# Mutating a nanobody against Veg protein

The target is Veg protein from Bacillota, possibly just one domain of it.

Target sequence: MTIEKIKNNIDSKKGNNVKVIYNGSRNKKEEYEGIIKEVYNYIFIIKTDGNEVKSFSYRDVLTNTIELFFDKV

Starting nanobody: QVQLQESGGGLVQAGGSLRLSCAASGRTSSIKIEGWFRQAPGKEREFVATIFLRSGITYYTDSVKGRFTISRDNAKNTVYLQMNSLKPDDTAVYYCAADVLSIIYSEYGHYYDYWGQGTQVTVSS

Folding the sequences together gives this model.
Amino acid sequence: MTIEKIKNNIDSKKGNNVKVIYNGSRNKKEEYEGIIKEVYNYIFIIKTDGNEVKSFSYRDVLTNTIELFFDKV
Amino acid sequence: QVQLQESGGGLVQAGGSLRLSCAASGRTSSIKIEGWFRQAPGKEREFVATIFLRSGITYYTDSVKGRFTISRDNAKNTVYLQMNSLKPDDTAVYYCAADVLSIIYSEYGHYYDYWGQGTQVTVSS
């Protein structure tokens, strides 16, 4: 189950720093750094280093809307 | 299923260069990330470099920044690792890895589904 695999991967990293690449429309890319703050059944929450709260679905990972990098702390 | 095959390893003097190749075959359209790991004798496998295939964004471990470059040729389904200014400490077996999730971990690579067989790089002083 690919969505469950994605959820489990993100849940295992709750509280960890993450680098997020957001692949927006018109080939626009945005990069964020933050923390996996909460993991819910359908979405997860990232609190950015700029104190913004962003929510994403696990489908956003499946479709490559976002790409995630977890560095060694 | 995806098959990965490394090539380009060998013996080189310190200060020299090598280019490793990782050719992917099979269901390659499912691959979202590719990377390189290395393992020196008596040490744990460590992250070297990775590339997100959609964004083209790359990450490197600190010890190789400025010396190694990861790149991809989409037409050949091949990822390269250009290794310049090689040091004896770079001596290791280098492994290509790939995964179908766009989630990269710099820890020891246990989150990647596909691995090559490895290619030996030996840097003599």
């Amino acid at each position: 189950m690919t969505i469950e695999k994605i959820k489990n991967n993100i849940d295992s990293k709750k509280g960890n720093n993450v680098k997020v690449i957001y692949n927006g429309s018109r080939n626009k890319k945005e990069e964020y750094e933050g923390i996996i703050k909460e993991v819910y059944n359908y979405i997860f929450i990232i609190k950015t280093d700029g104190n913004e709260v962003k929510s994403f679905s696990y489908r956003d990972v499946l479709t490559n809307t976002i790409e995630l990098f977890f560095d060694k702390v | 299923q995806v098959q990965l095959q490394e090539s380009g390893g060998g013996l080189v003097q310190a200060g020299g260069s090598l280019r490793l190749s990782c050719a992917a075959s099979g269901r390659t359209s499912s691959i979202k990330i590719e990377g390189w790991f290395r393992q020196a004798p008596g040490k744990e496998r460590e992250f070297v470099a990775t590339i997100f295939l959609r964004s083209g964004i790359t990450y490197y471990t600190d010890s190789v920044k400025g010396r190694f470059t990861i790149s991809r040729d989409n037409a050949k389904n091949t990822v390269y690792l250009q290794m310049n200014s090689l040091k004896p400490d770079d001596t290791a077996v280098y492994y290509c890895a790939a995964d179908v999730l766009s989630i990269i971990y710099s820890e020891y690579g246990h989150y990647y589904d596909y691995w090559g067989q490895g290619t030996q790089v030996t840097v003599s002083s």

The site spans helices, strands and loops. The binder's CDR3 pairs backbone to backbone with target Leu68 and Phe70, while its CDR2 covers nearby Ile21 and Phe69. Numbering is sequential along each chain, not by an antibody scheme.

All structures and outcomes here are computed, with no experiment behind them. Each candidate mutates the template, the best binder so far, and is compared with it.

## Tyrosine in place of Ser55

Problem: What does tyrosine in place of Ser55 do in CDR2?

Solution: Predicted affinity decreases sharply. Ser55 hydrogen-bonds to target Glu67 and, through its backbone, Lys29. The candidate has no reliable pose, perhaps because the ring cannot fit.

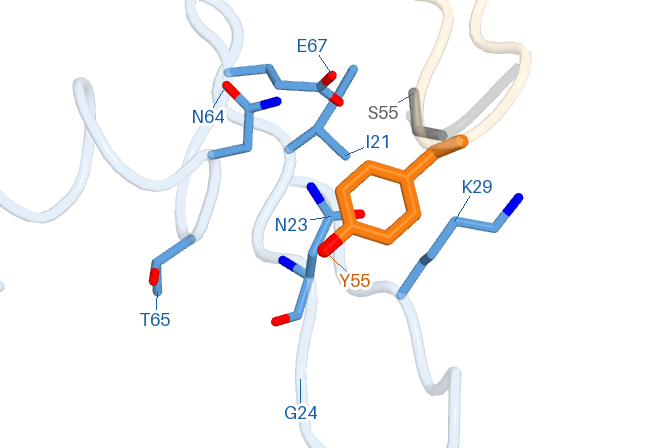
Tyrosine in place of Ser55, overlaid on the template's pose near target Lys29 and Glu67, with the old side chain gray, the new orange and target residues blue. These views use one predicted model apiece and draw its polar contacts as dashes; the text goes by what most predictions agree on, which may be fewer bonds.

## Valine in place of Ile104

Problem: How does valine in place of Ile104 fare in CDR3?

Solution: Predicted binding is improved, making this the template. Both residues pair with the backbone of target Leu68 and Phe70 and rest on Phe69. Binder Ser55 now packs against target Lys29, but the contacts do not clearly explain the gain.

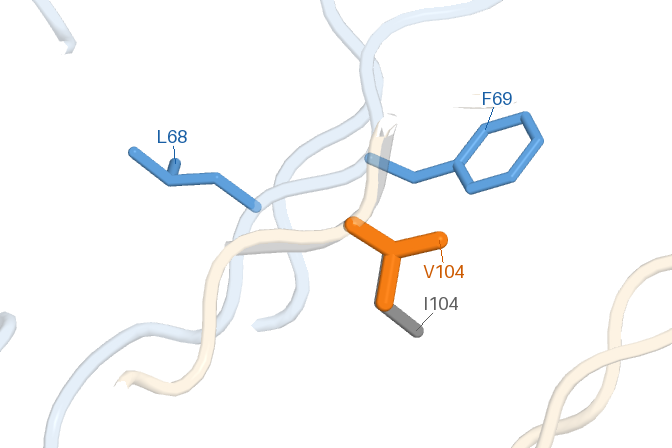
Valine in place of Ile104, beside target Leu68 and Phe69.

## Alanine in place of Ser55, lysine in place of Leu101

Problem: What follows from alanine in place of Ser55 with lysine in place of Leu101?

Solution: Predicted binding is greatly reduced, and no dependable pose emerges. Alanine lacks the hydroxyl that bonds to target Glu67, while lysine puts charge where leucine meets hydrophobic target Ile6. Either could be responsible.

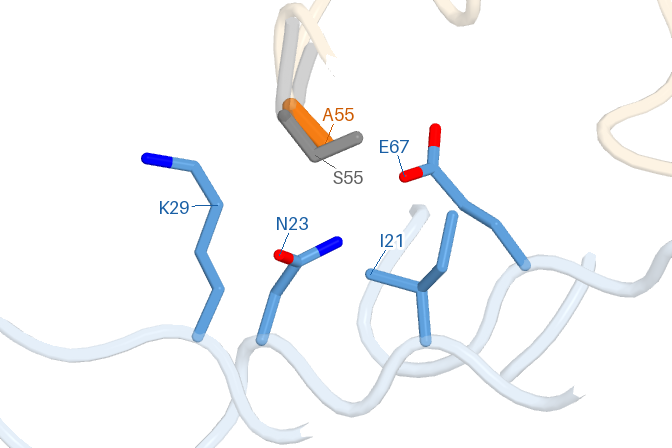
Alanine in place of Ser55, near target Lys29 and Glu67.

## Tyrosine in place of Ser55, with Val104 present

Problem: How does tyrosine in place of Ser55 fare on this template?

Solution: It is again predicted to be very harmful. Serine's contacts with target Lys29 and Glu67 give way to an uncertain pose.

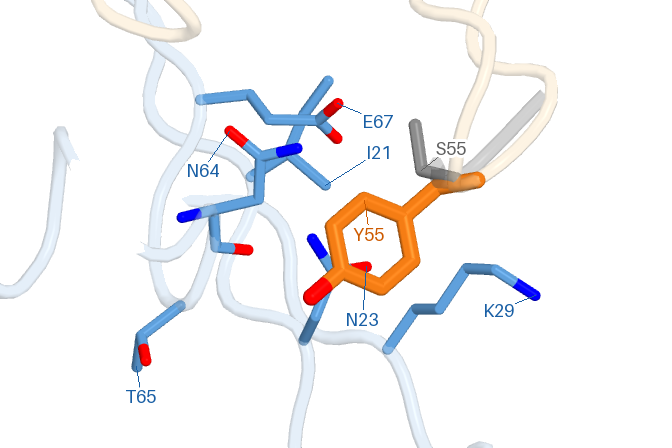
Tyrosine in place of Ser55, overlaid on the template's pose near target Lys29 and Glu67.

## Histidine in place of Phe52, threonine in place of Glu107

Problem: What about histidine in place of Phe52 with threonine in place of Glu107?

Solution: Predicted affinity falls steeply, with no trustworthy pose. In CDR2, Phe52 lies against target Ile21, Glu67, Leu68 and Phe69, a mostly hydrophobic patch that may disfavor polar histidine. In CDR3, Glu107 touches target Lys72, so its replacement could also matter.

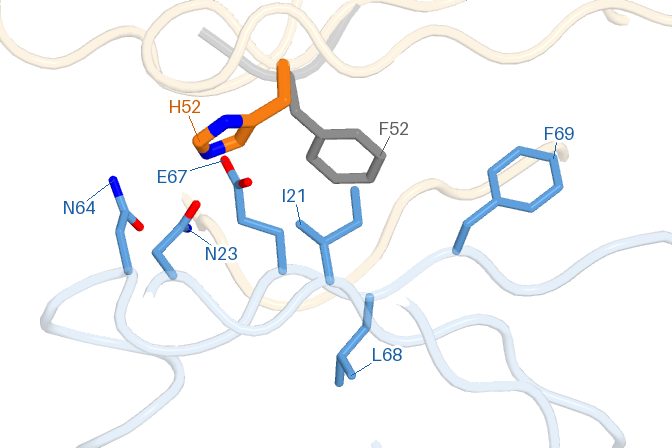
Histidine in place of Phe52, overlaid on the template's pose near target Ile21 and Phe69.

## Threonine in place of Ser106

Problem: What does threonine in place of Ser106 do in CDR3?

Solution: It is predicted to be helpful and joins the template. Threonine keeps serine's packing on target Phe69 and Asp71 and its hydrogen bonds to Asp71 and the backbone of Phe70 and Lys72. With contacts unchanged, one possibility is that its branched side chain favors the extended backbone.

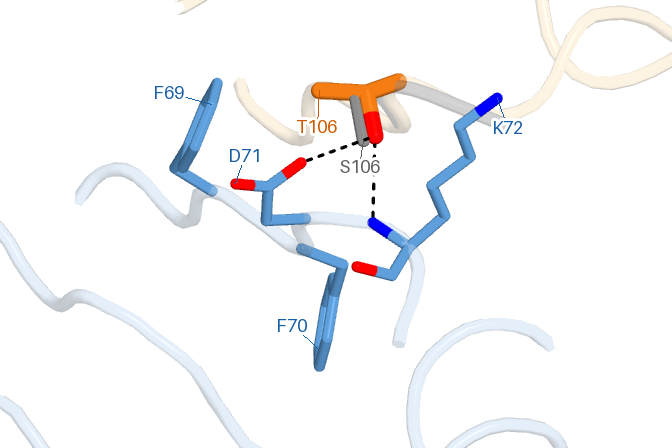
Threonine in place of Ser106, beside target Phe69, Phe70, Asp71 and Lys72.

## Tryptophan in place of Tyr105

Problem: Does tryptophan in place of Tyr105 change anything in CDR3?

Solution: Predicted binding is essentially unchanged, and the template stays. Both rings lie on target Asn9, Lys13 and Phe70. Tyrosine's hydrogen bond to Asn9 disappears, as does binder Phe47's contact with target Phe69, apparently at little net cost.

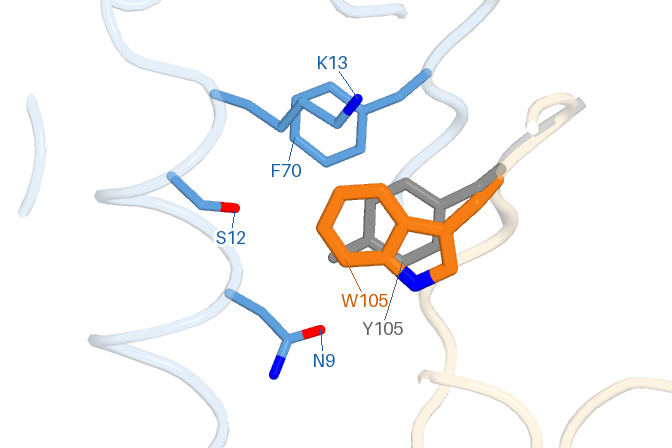
Tryptophan in place of Tyr105, beside target Asn9, Lys13 and Phe70.

## Phenylalanine in place of Arg54, histidine in place of Tyr111

Problem: How does phenylalanine in place of Arg54 fare with histidine in place of Tyr111?

Solution: Predicted affinity increases, and both mutations carry forward. Phe54 keeps arginine's packing on target Asn23 and Asn64 but loses its bond to Asn64's backbone. Residue 111 only grazes target Asn9 either way. Binder Lys32 gains a hydrogen bond to target Leu62's backbone, while binder Ser102 loses bonds to target Asn64 and Ile66. Neither mutation can be credited alone.

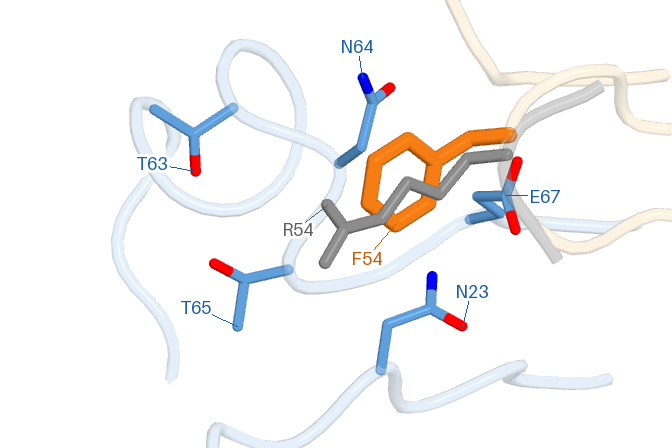
Phenylalanine in place of Arg54, beside target Asn23 and Asn64.

## Serine in place of Phe54, valine in place of Ser102

Problem: What follows from serine in place of Phe54 with valine in place of Ser102?

Solution: The pair is predicted to be very harmful and leaves the pose uncertain. It removes both the ring covering target Asn23 and Asn64 and a CDR3 hydroxyl suited to bonding with target Val61's backbone. Either loss may contribute.

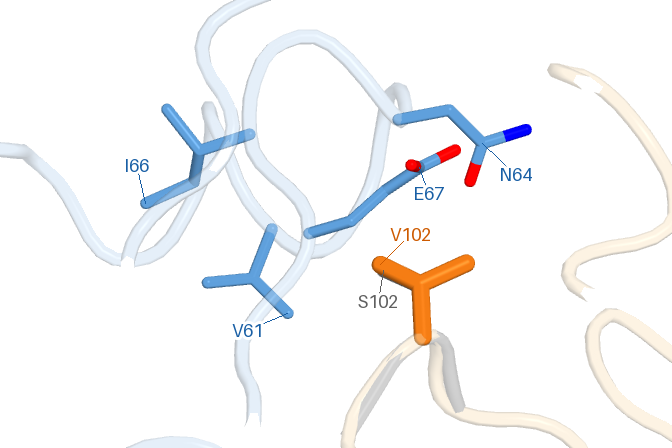
Valine in place of Ser102, near target Val61, Asn64 and Glu67.

## Leucine in place of Ser55, aspartate in place of Glu107

Problem: What about leucine in place of Ser55 with aspartate in place of Glu107?

Solution: Predicted binding is much reduced. Leucine packs on target Asn23, Lys29 and Glu67 but forfeits serine's hydrogen bond, and neighboring binder Phe54 and Ile57 each lose a contact. The shorter Asp107 hardly reaches target Lys13, with which glutamate forms a salt bridge. Both losses plausibly count.

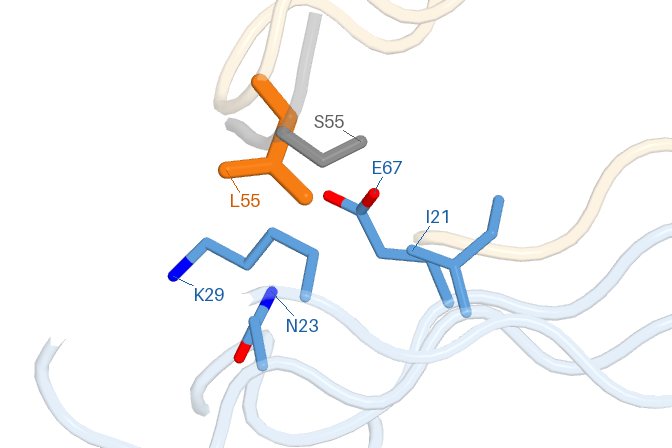
Leucine in place of Ser55, beside target Asn23, Lys29 and Glu67.

## Aspartate in place of Phe52, glutamine in place of Glu107

Problem: How does aspartate in place of Phe52 fare with glutamine in place of Glu107?

Solution: Predicted affinity decreases sharply, and no reliable pose is found. Aspartate would put negative charge on the hydrophobic patch beside target Glu67, and neutral glutamine cannot keep the salt bridge to target Lys13. Their effects are not separable.

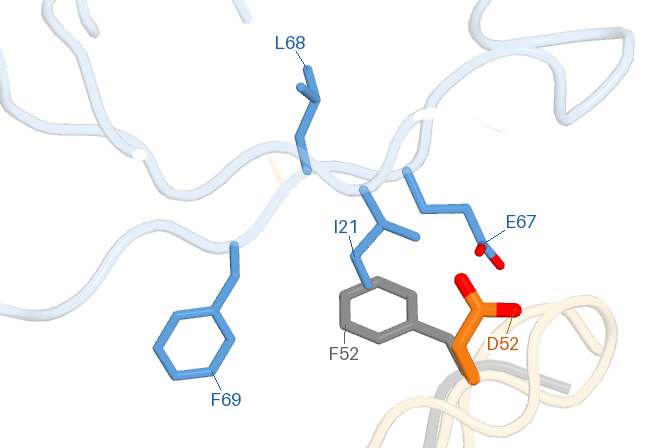
Aspartate in place of Phe52, overlaid on the template's pose near target Ile21, Glu67 and Phe69.

## Isoleucine in place of Leu101, aspartate in place of Tyr105

Problem: What does isoleucine in place of Leu101 do alongside aspartate in place of Tyr105?

Solution: The pair is predicted to be helpful and enters the template. Ile101 keeps the packing on target Lys5 and Ile6. Asp105 gives up target Asn9, still touches Phe70 and forms a salt bridge with Lys13. Binder Asp99 gains another with target Lys5, and binder Ser102 switches its hydrogen bond from target Val61 to Asn64. Better charge matching may explain the gain, though neither mutation is tested alone.

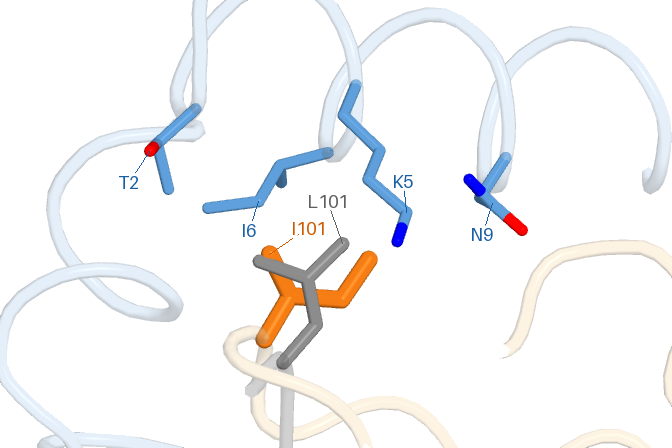
Isoleucine in place of Leu101, beside target Lys5 and Ile6.

## Serine in place of Ile57, valine in place of Ser102

Problem: What about serine in place of Ile57 with valine in place of Ser102?

Solution: Predicted binding is reduced. In CDR2, Ser57 still touches target Ile21 and adds hydrogen bonds to Lys29 and Glu31, while binder Tyr59 loses its bond to Glu31. Val102 keeps the backbone pairing and packs on target Val61 but loses the bond to Asn64. Both Val102 candidates rank lower, hinting that the hydroxyl matters.

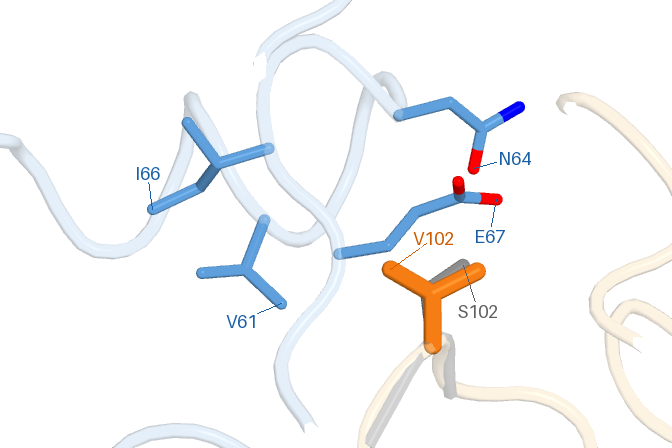
Valine in place of Ser102, beside target Val61, Asn64 and Glu67.

## Glycine in place of Ile57

Problem: What does glycine in place of Ile57 do?

Solution: It is predicted to be harmless but no better, so the template stays. Packing on target Ile21 and Glu31 dwindles to a brush with Ile21 and Lys29, and binder Tyr59 again loses its bond to Glu31. These contacts appear dispensable.

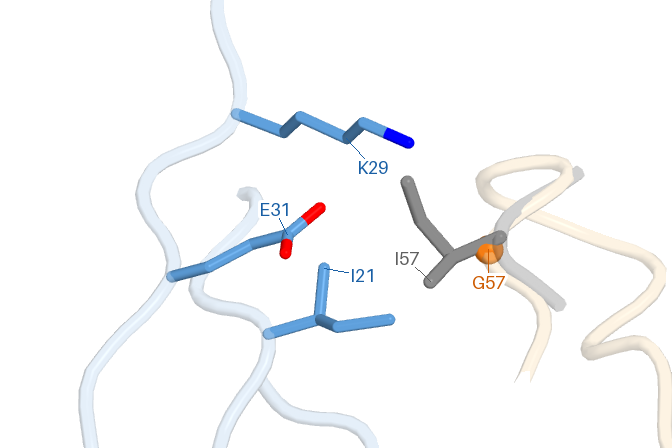
Glycine in place of Ile57, near target Ile21, Lys29 and Glu31.

## Lysine in place of Phe52

Problem: How does lysine in place of Phe52 fare?

Solution: Predicted affinity drops steeply. Lysine forms a salt bridge with target Glu67 and still touches Phe69, but leaves Ile21 and Leu68. Binder Phe47 and Thr50 also lose target Phe69. The charge pair apparently cannot replace the ring's packing.

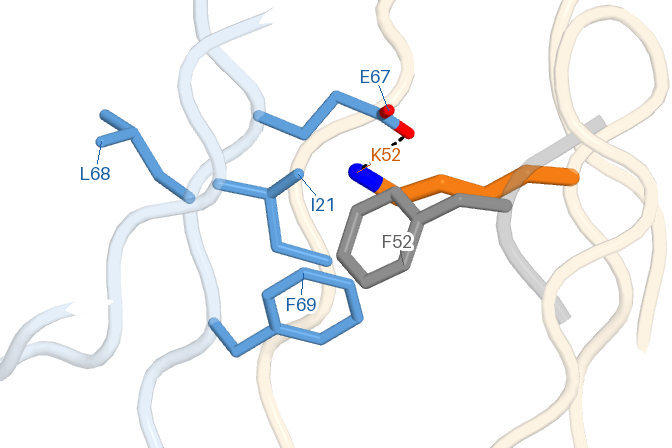
Lysine in place of Phe52, near target Ile21, Glu67, Leu68 and Phe69.

## Lysine in place of Phe52, glutamine in place of Phe54

Problem: What follows from lysine in place of Phe52 with glutamine in place of Phe54?

Solution: Predicted binding is greatly reduced. Lys52 has only its salt bridge to target Glu67, Gln54 makes no lasting contact, and binder Lys32 loses target Leu62 and Asn64. Lys52 alone already costs heavily, so glutamine's share is unclear.

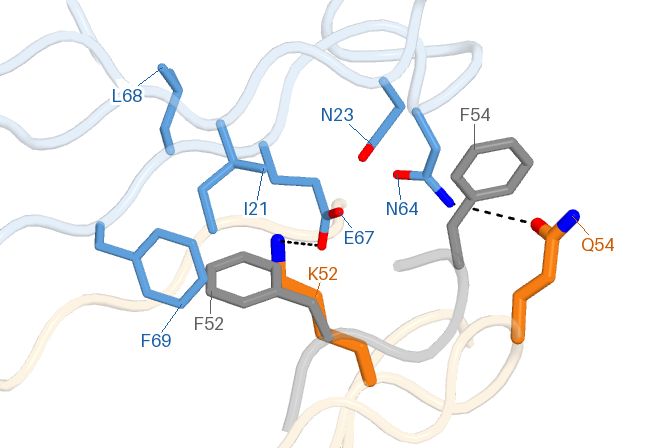
Lysine in place of Phe52 and glutamine in place of Phe54, near target Ile21, Asn23, Asn64, Glu67 and Phe69.

## What this target wants

The best design carries Phe54, Ile101, Val104, Asp105, Thr106 and His111. Its modelled interface is confident, and its predicted binding is far better than the starting nanobody's.

Final sequence: QVQLQESGGGLVQAGGSLRLSCAASGRTSSIKIEGWFRQAPGKEREFVATIFLFSGITYYTDSVKGRFTISRDNAKNTVYLQMNSLKPDDTAVYYCAADVISIVDTEYGHHYDYWGQGTQVTVSS

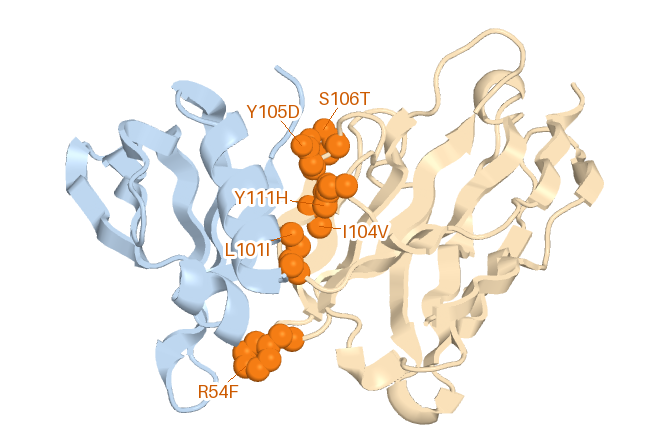
The final complex, with the target pale blue, the binder pale orange and side chains that differ from the start as orange spheres.

In CDR3, the predictions favor backbone pairing of binder residues 102, 104 and 106 with target Leu68 and Phe70, using serine, valine and threonine respectively. Hydrophobic residues at binder 101 and 103 cover target Ile6, and acidic ones at 99, 105, 107 and 113 meet target Lys5 and Lys13.

In CDR2, they favor phenylalanine at 52 over target Ile21 and Phe69, and a small hydroxyl-bearing residue at 55 for target Glu67. Phenylalanine at 54 is favored together with His111, while position 57 tolerates even glycine.

They disfavor lysine at binder 52 and tyrosine at 55. On the weaker evidence of paired mutations, they also discourage other polar residues at 52, other replacements of Ser55, valine at 102, and shortening or neutralizing Glu107.